Interviewer: What surface does this antibody Fv cover?

Designer: A greasy patch and a neighbouring polar stretch on a Pezizomycotina protein containing the B1 domain of the phenylalanine--tRNA ligase beta subunit. Every structure and binding outcome here is computed, not measured.

Interviewer: The target is: MPTITVNKADLFKSLGREYTTQEFDELCFEFGIELDEDTTDQDRKEKDGSERPPELKIEIPANRQD

The starting antibody, numbered sequentially along each chain, is: VH: QVQLQQSGAELMNPGASVKISCKSTGYNVLERWLEWVKQRPGHGLEWMGEILAVLDVINHNEKFKGKAIFTADASSNTAYMELSSLTSEDSAVYYCARVIGGGNTAMDYWGQGTLVTVSA VL: DVLMTQTPLSLPVSLGDQASISCRSSQTLLNSDGNTYLEWYLQKPGQSPKLLIYKVSNRYSGVPDRVSGSGSGTDFTLKISRVEAEDLGVYYCFQASHGPWTFGGGTKLEIK

The predicted pose of the binder on its target:
């Protein structure tokens, strides 16, 4: 599986700090993983008027997965 | 300056559990892959698995799945490995090691090792 | 699992000699991403391993020019052009191209 999706707010809360998109992208690069998408500035509205929370889509290298 | 400091040697009874700590200074332990490596006398080095705590991603060598549990604590900047149901096969030196980064898998900083001895 | 076979098991040398250590994998280490995740480590008695070479031929910071790595596919070589006392110890190759990642059995570089 090359991509995982995480709730942005939940991830940062569990880590005990927030990261800017640039900070998080740099962190991903240092790990040899890739930040594919940050949905913060995308249209996240649902049919019922609610709004999907911002998400981070991250690619894991194949050699770290069986 | 990056350093990984591991907890001290352990003398354990068969069937017990042990938790080895790996405290990071000089970088945030959650923000790099951390590898765990086993070294038994006469058996060389074995990769046990890894954790990327920032994403809560854990990969095991299947041989150690169910034997080893990897965790990390942000507030203490410390990673842990817990070994369960100890047998004489678990007597070894265990290392934690940080990955270099930038699309690499190489382990550039290693802890000093923790000797676990399981009595007969 | 990928089997990593190192030869020789023991390599006695005189200071100043060239040393050559072989590592052979049971399957190609060239990944679909174009990278070959083959690494070399040195472990001195009573110490943790130290990184020497990553991705076949890249020297880690602080590793002297006399240490070099080469190879491709399934065959890899570590060379030390002029052995010094600080080079003595056990050398391990390591592959991170295929899970589970595996070490070679080690090559002890020692004085004749």
């Amino acid at each position: 599986m090359p991509t995982i999706t995480v709730n942005k707010a939940d991830l940062f809360k569990s880590l005990g700090r927030e990261y800017t998109t640039q900070e998080f992208d740099e962190l991903c690069f240092e790990f040899g993983i890739e930040l594919d998408e940050d949905t913060t500035d995308q249209d996240r509205k649902e049919k019922d008027g609610s709004e999907r929370p911002p998400e981070l889509k991250i690619e894991i290298p194949a050699n770290r997965q069986d | 300056q990056v350093q990984l400091q591991q907890s001290g040697a352990e003398l354990m009874n068969p069937g017990a559990s042990v938790k080895i700590s790996c405290k990071s200074t000089g970088y945030n332990v959650l923000e790099r892959w951390l590898e765990w490596v086993k070294q038994r006398p006469g058996h060389g080095l074995e990769w046990m698995g890894e954790i990327l705590a920032v994403l809560d991603v854990i990969n095991h060598n299947e041989k150690f799945k169910g034997k080893a549990i990897f965790t990390a604590d942000a507030s203490s900047n410390t990673a842990y490995m817990e070994l369960s149901s100890l047998t004489s096969e678990d007597s070894a030196v265990y290392y934690c090691a940080r990955v270099i980064g930038g699309g690499n898998t190489a382990m550039d900083y290693w802890g000093q090792g923790t000797l676990v001895t399981v009595s007969a | 699992d990928v089997l990593m076979t190192q030869t020789p098991l023991s390599l006695p040398v005189s200071l100043g000699d060239q040393a050559s250590i072989s590592c052979r994998s049971s399957q190609t280490l060239l990944n679909s991403d174009g990278n070959t995740y083959l690494e070399w480590y040195l472990q001195k008695p009573g110490q943790s391993p130290k990184l020497l070479i990553y991705k076949v031929s890249n020297r880690y910071s602080g590793v002297p020019d006399r240490v070099s790595g080469s190879g491709s596919g399934t065959d890899f070589t570590l060379k030390i052009s002029r052995v010094e006392a600080e080079d003595l110890g056990v050398y391990y190759c390591f592959q991170a191209s295929h899970g589970p990642w595996t070490f070679g059995g080690g090559t002890k570089l020692e004085i004749k």

What does substituting heavy Leu30 to Tyr do?

Designer: Leu30, in CDR-H1, has no steady target contact. The design ranks about the same. Tyrosine finds no lasting partner either.

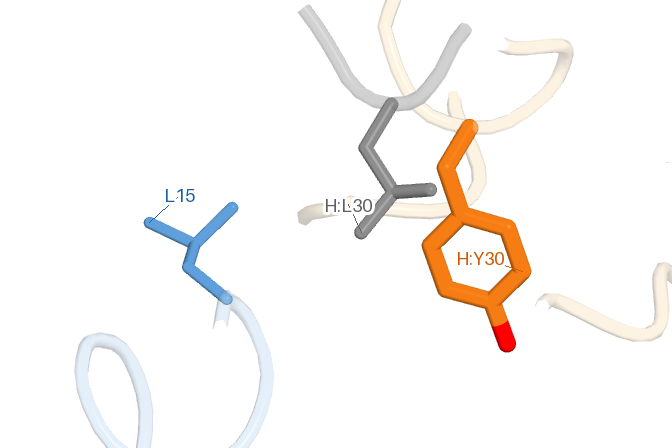
Heavy Leu30 to Tyr near target Leu15, with the old side chain gray, the new one orange and target residues blue. Throughout, dashed lines are the polar contacts of just the one model drawn; some don't hold up in repeat predictions, and the text doesn't count them.

Interviewer: And light Asn31 to Gln?

Designer: This CDR-L1 residue grazes target Asn63. The ranking holds level, although the longer glutamine rests against Asn63.

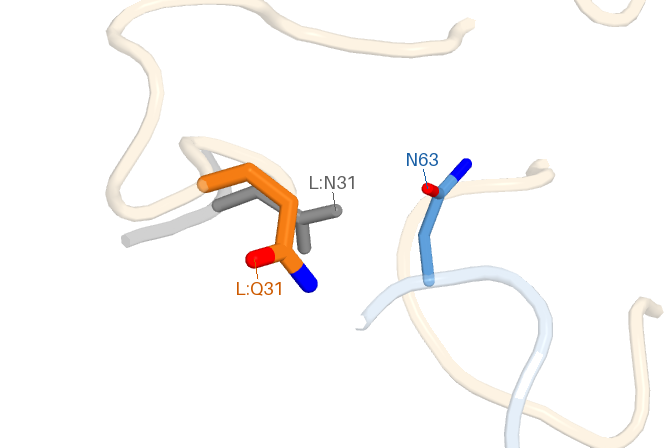
Light Asn31 to Gln beside target Asn63.

Interviewer: What about heavy Val54 to Thr with heavy Leu55 to Arg?

Designer: In CDR-H2, Val54 lies against target Leu15 and Phe31, and Leu55 against target Leu11 and Ile58. The pair ranks far worse, with no reliable binding arrangement predicted. Polar groups probably suit this greasy patch poorly, but neither substitution can be blamed alone.

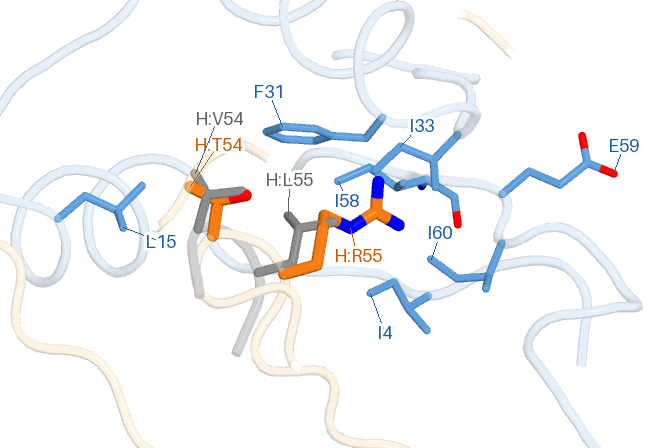
Heavy Val54 to Thr and Leu55 to Arg, overlaid on the earlier pose, near target Leu15, Phe31 and Ile58.

Interviewer: Heavy Val54 to Ala, by itself?

Designer: That trims the side chain touching target Leu15 and Phe31. It ranks much the same. Alanine only brushes target Leu11 and Leu15, but heavy Leu30 gains target Ser14 and heavy Leu52 gains target Ile33, perhaps compensating.

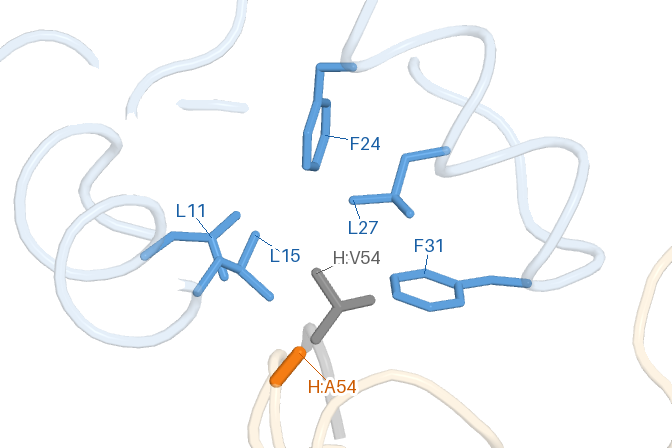
Heavy Val54 to Ala near target Leu11, Leu15 and Phe31.

Interviewer: How does light Tyr37 to Trp fare?

Designer: Tyr37, in CDR-L1, leans on target Asn63. The ranking is essentially unchanged. Tryptophan hardly reaches Asn63, while the heavy Gly102 backbone gains a hydrogen bond to target Glu30.

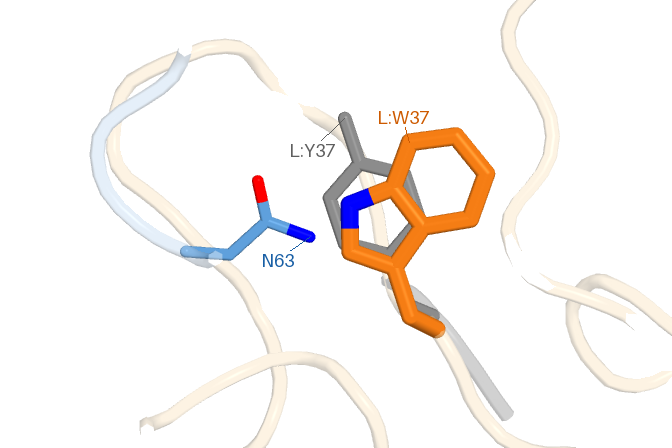
Light Tyr37 to Trp beside target Asn63.

Interviewer: Heavy Val54 to Ile?

Designer: Valine's partners are still target Leu15 and Phe31. This step ranks about level. Isoleucine keeps both and adds target Ser14, apparently to little benefit.

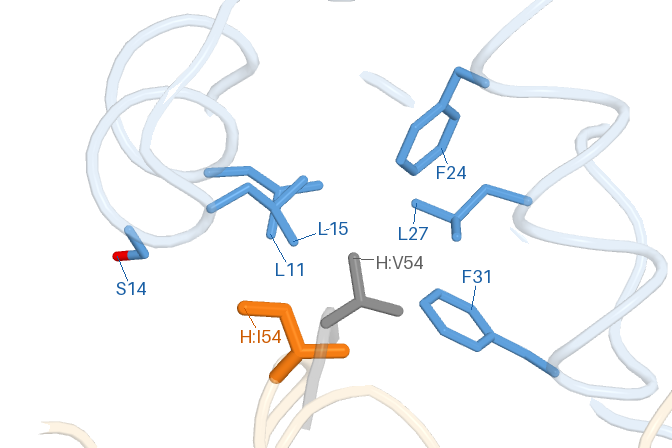
Heavy Val54 to Ile near target Ser14, Leu15 and Phe31.

Interviewer: And heavy Ile100 to Phe with heavy Thr105 to Arg?

Designer: Both sit in CDR-H3, where Ile100 has no steady target contact and Thr105 skims target Asn63 and Arg64. Together they rank far worse, and the predicted placement becomes uncertain. Arginine might repel Arg64, or phenylalanine might distort the loop; this step cannot separate them.

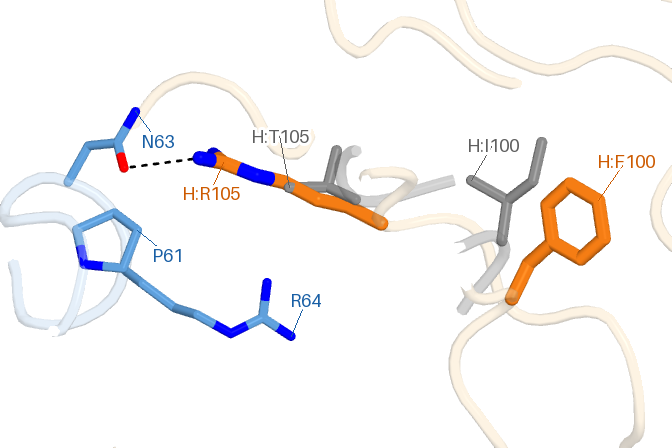
Heavy Ile100 to Phe and Thr105 to Arg near target Pro61, Asn63 and Arg64.

Interviewer: Light Tyr37 to Glu?

Designer: This removes the ring resting on target Asn63. The ranking hardly moves. Glutamate, like tryptophan, makes only glancing contact, suggesting the ring contributes little.

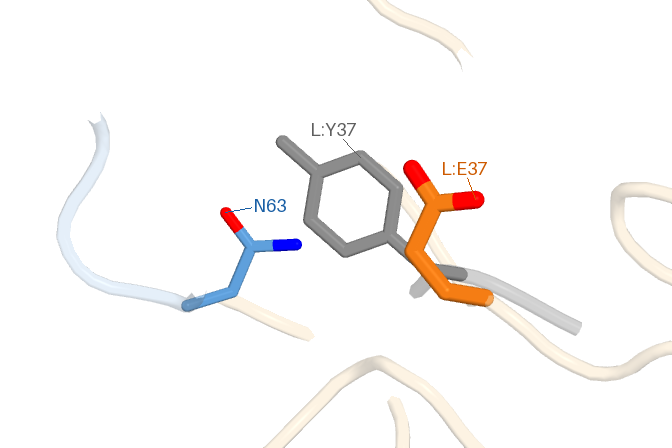
Light Tyr37 to Glu beside target Asn63.

Interviewer: What happens with heavy Leu52 to Phe?

Designer: Leu52, in CDR-H2, touches target Phe31. The variant ranks better and becomes the best design so far. Phenylalanine spans target Phe31 and Ile33, and heavy Asn59 gains a hydrogen bond to target Gln65. The broad ring probably covers the hydrophobic surface more fully.

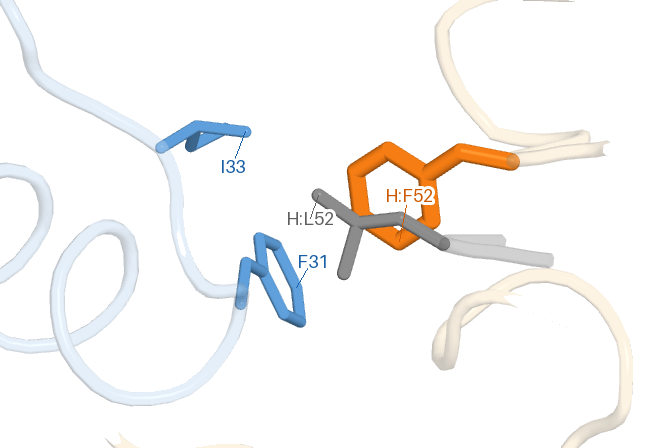
Heavy Leu52 to Phe near target Phe31 and Ile33.

Interviewer: On that design, light Asn31 to Ser?

Designer: The asparagine just brushes target Asn63. Serine ranks about equally while making no steady contact. With glutamine also neutral, this position seems to matter little.

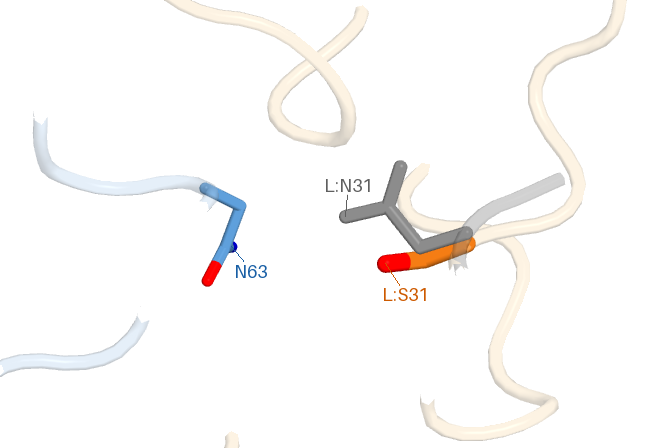
Light Asn31 to Ser near target Asn63.

Interviewer: Heavy Gly102 to Arg?

Designer: This CDR-H3 glycine forms a backbone-to-backbone hydrogen bond with target Glu30. Arginine ranks far worse, leaving no dependable model of the complex. Such a close approach may need glycine's small size or flexibility, even beside an acidic residue.

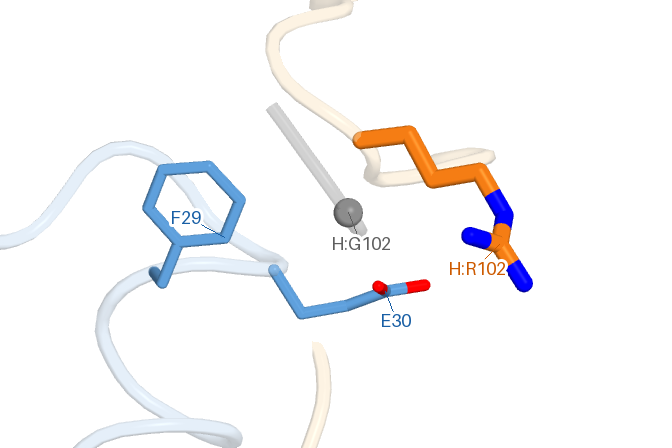
Heavy Gly102 to Arg near target Phe29 and Glu30.

Interviewer: And light Trp101 to Leu?

Designer: Trp101, in CDR-L3, presses against target Asn63 and Arg64 and hydrogen-bonds to the Asn63 backbone. The design ranks far worse, and its position on the target is uncertain. Leucine lacks both the flat ring and its hydrogen-bond donor, which probably explains the drop.

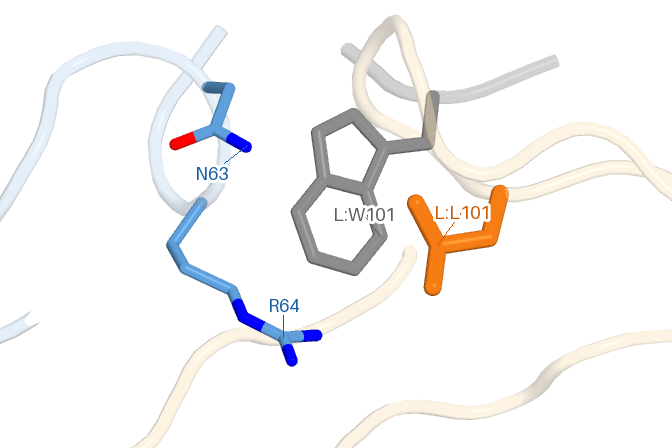
Light Trp101 to Leu near target Asn63 and Arg64.

Interviewer: What about heavy Gly103 to Arg?

Designer: Gly103, in CDR-H3, lightly touches target Phe29. This step ranks better and is carried forward alongside heavy Phe52. Arginine forms a salt bridge with target Glu34 and lies against target Pro61. The heavy Asn104 backbone also hydrogen-bonds to target Arg64, and light Tyr37 settles against target Asn63. This position seems to offer both room and an oppositely charged partner.

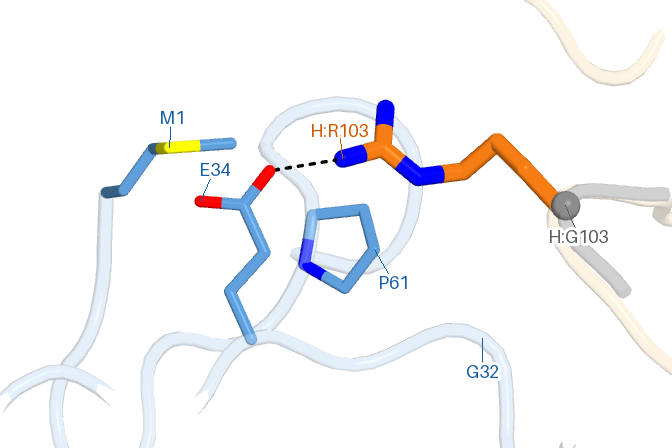
Heavy Gly103 to Arg near target Glu34 and Pro61.

Interviewer: Heavy Val54 to Leu?

Designer: In the best design so far, Val54 contacts target Leu15. Leucine ranks worse, despite reaching target Leu11, Leu15 and Phe31. Heavy Trp33 gains contact with target Ile33 and a hydrogen bond to the target Gly32 backbone, but heavy Leu55 loses target Ile4. Leucine's shape may nudge the loop aside, though the contacts leave the cause unclear.

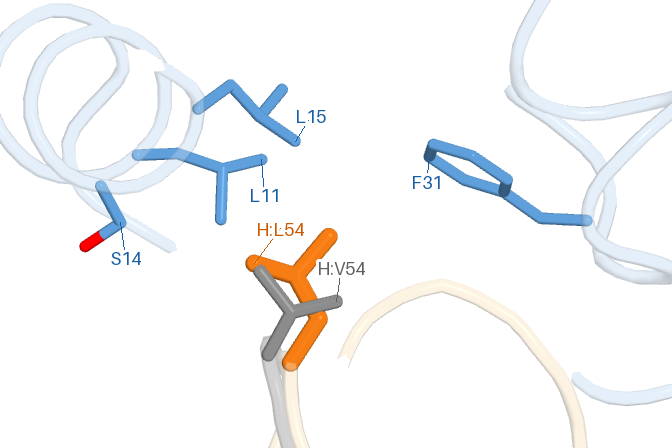
Heavy Val54 to Leu near target Leu11, Leu15 and Phe31.

Interviewer: Heavy Phe52 to Val?

Designer: The ring currently rests on target Phe31. With valine the design ranks far worse, and no trustworthy pose emerges. The order of phenylalanine, then leucine, then valine suggests this position needs hydrophobic bulk and reach.

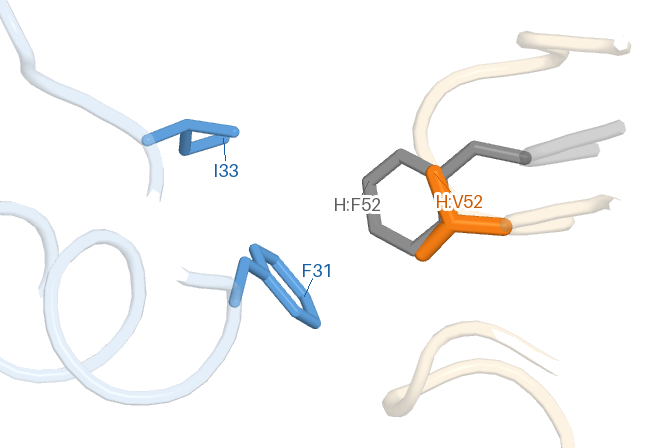
Heavy Phe52 to Val near target Phe31 and Ile33.

Interviewer: And heavy Glu50 to Trp with light Gly99 to Val?

Designer: Glu50, in CDR-H2, makes a salt bridge with target Arg64, while Gly99, in CDR-L3, grazes target Asn63. The pair ranks better, and both are kept. Tryptophan lies against Arg64 and hydrogen-bonds to its backbone, and valine meets target Arg64, Gln65 and Asp66. Heavy Trp33 gains target Ile33 and Pro61, while heavy Asn104 loses its bond to Arg64. Closer packing may outweigh the lost salt bridge, since heavy Glu35 still supplies one, but neither substitution can claim the gain alone.

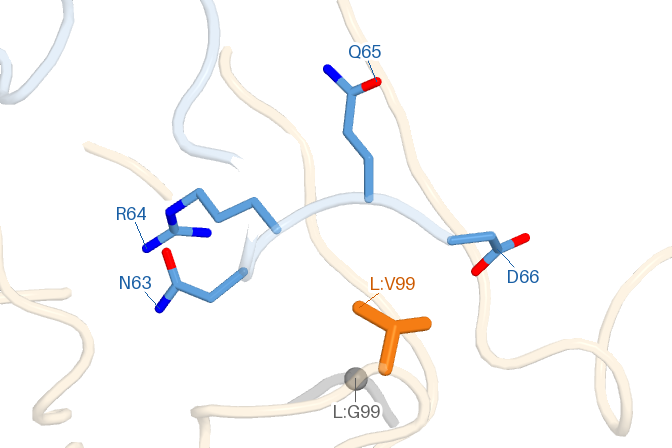
Heavy Glu50 to Trp and light Gly99 to Val near target Asn63, Arg64, Gln65 and Asp66.

Interviewer: Which design is best overall?

Designer: The one combining heavy Trp50, Phe52 and Arg103 with light Val99. It ranks far better than the start, with a confidently predicted interface.

Its sequence is: VH: QVQLQQSGAELMNPGASVKISCKSTGYNVLERWLEWVKQRPGHGLEWMGWIFAVLDVINHNEKFKGKAIFTADASSNTAYMELSSLTSEDSAVYYCARVIGGRNTAMDYWGQGTLVTVSA VL: DVLMTQTPLSLPVSLGDQASISCRSSQTLLNSDGNTYLEWYLQKPGQSPKLLIYKVSNRYSGVPDRVSGSGSGTDFTLKISRVEAEDLGVYYCFQASHVPWTFGGGTKLEIK

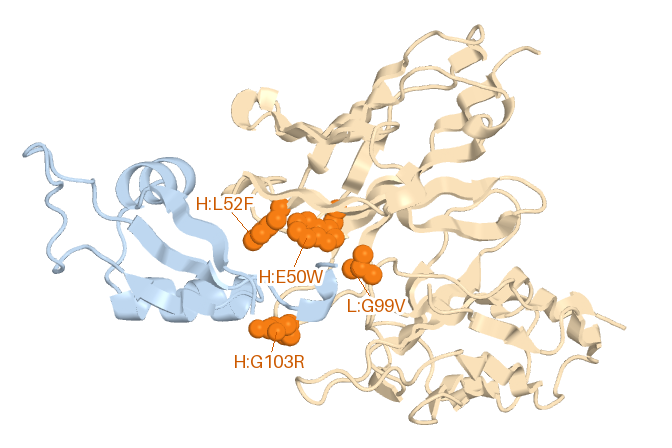
The final complex, with the target pale blue, the binder pale orange and side chains that differ from the start as orange spheres.

Interviewer: So what does this target want from a binder?

Designer: The predictions favor hydrophobic cover on its greasy patch: a large ring at heavy 52 over target Phe31 and Ile33, with heavy Val54 and Leu55 against target Leu15, Leu11, Ile4 and Ile58. Around target Asn63 and Arg64, they favor light Trp101 and the pairing of heavy Trp50 with light Val99, supported by heavy Trp33 and Glu35, neither of which is varied here. In CDR-H3, they favor glycine at 102 against the target Glu30 backbone and arginine at 103 reaching target Glu34.

Light 31 and 37 and heavy 30 appear tolerant. The predictions argue against shrinking heavy 52 or light 101, placing leucine at heavy 54 or arginine at heavy 102, making heavy 54 and 55 polar together, and combining heavy Phe100 with Arg105.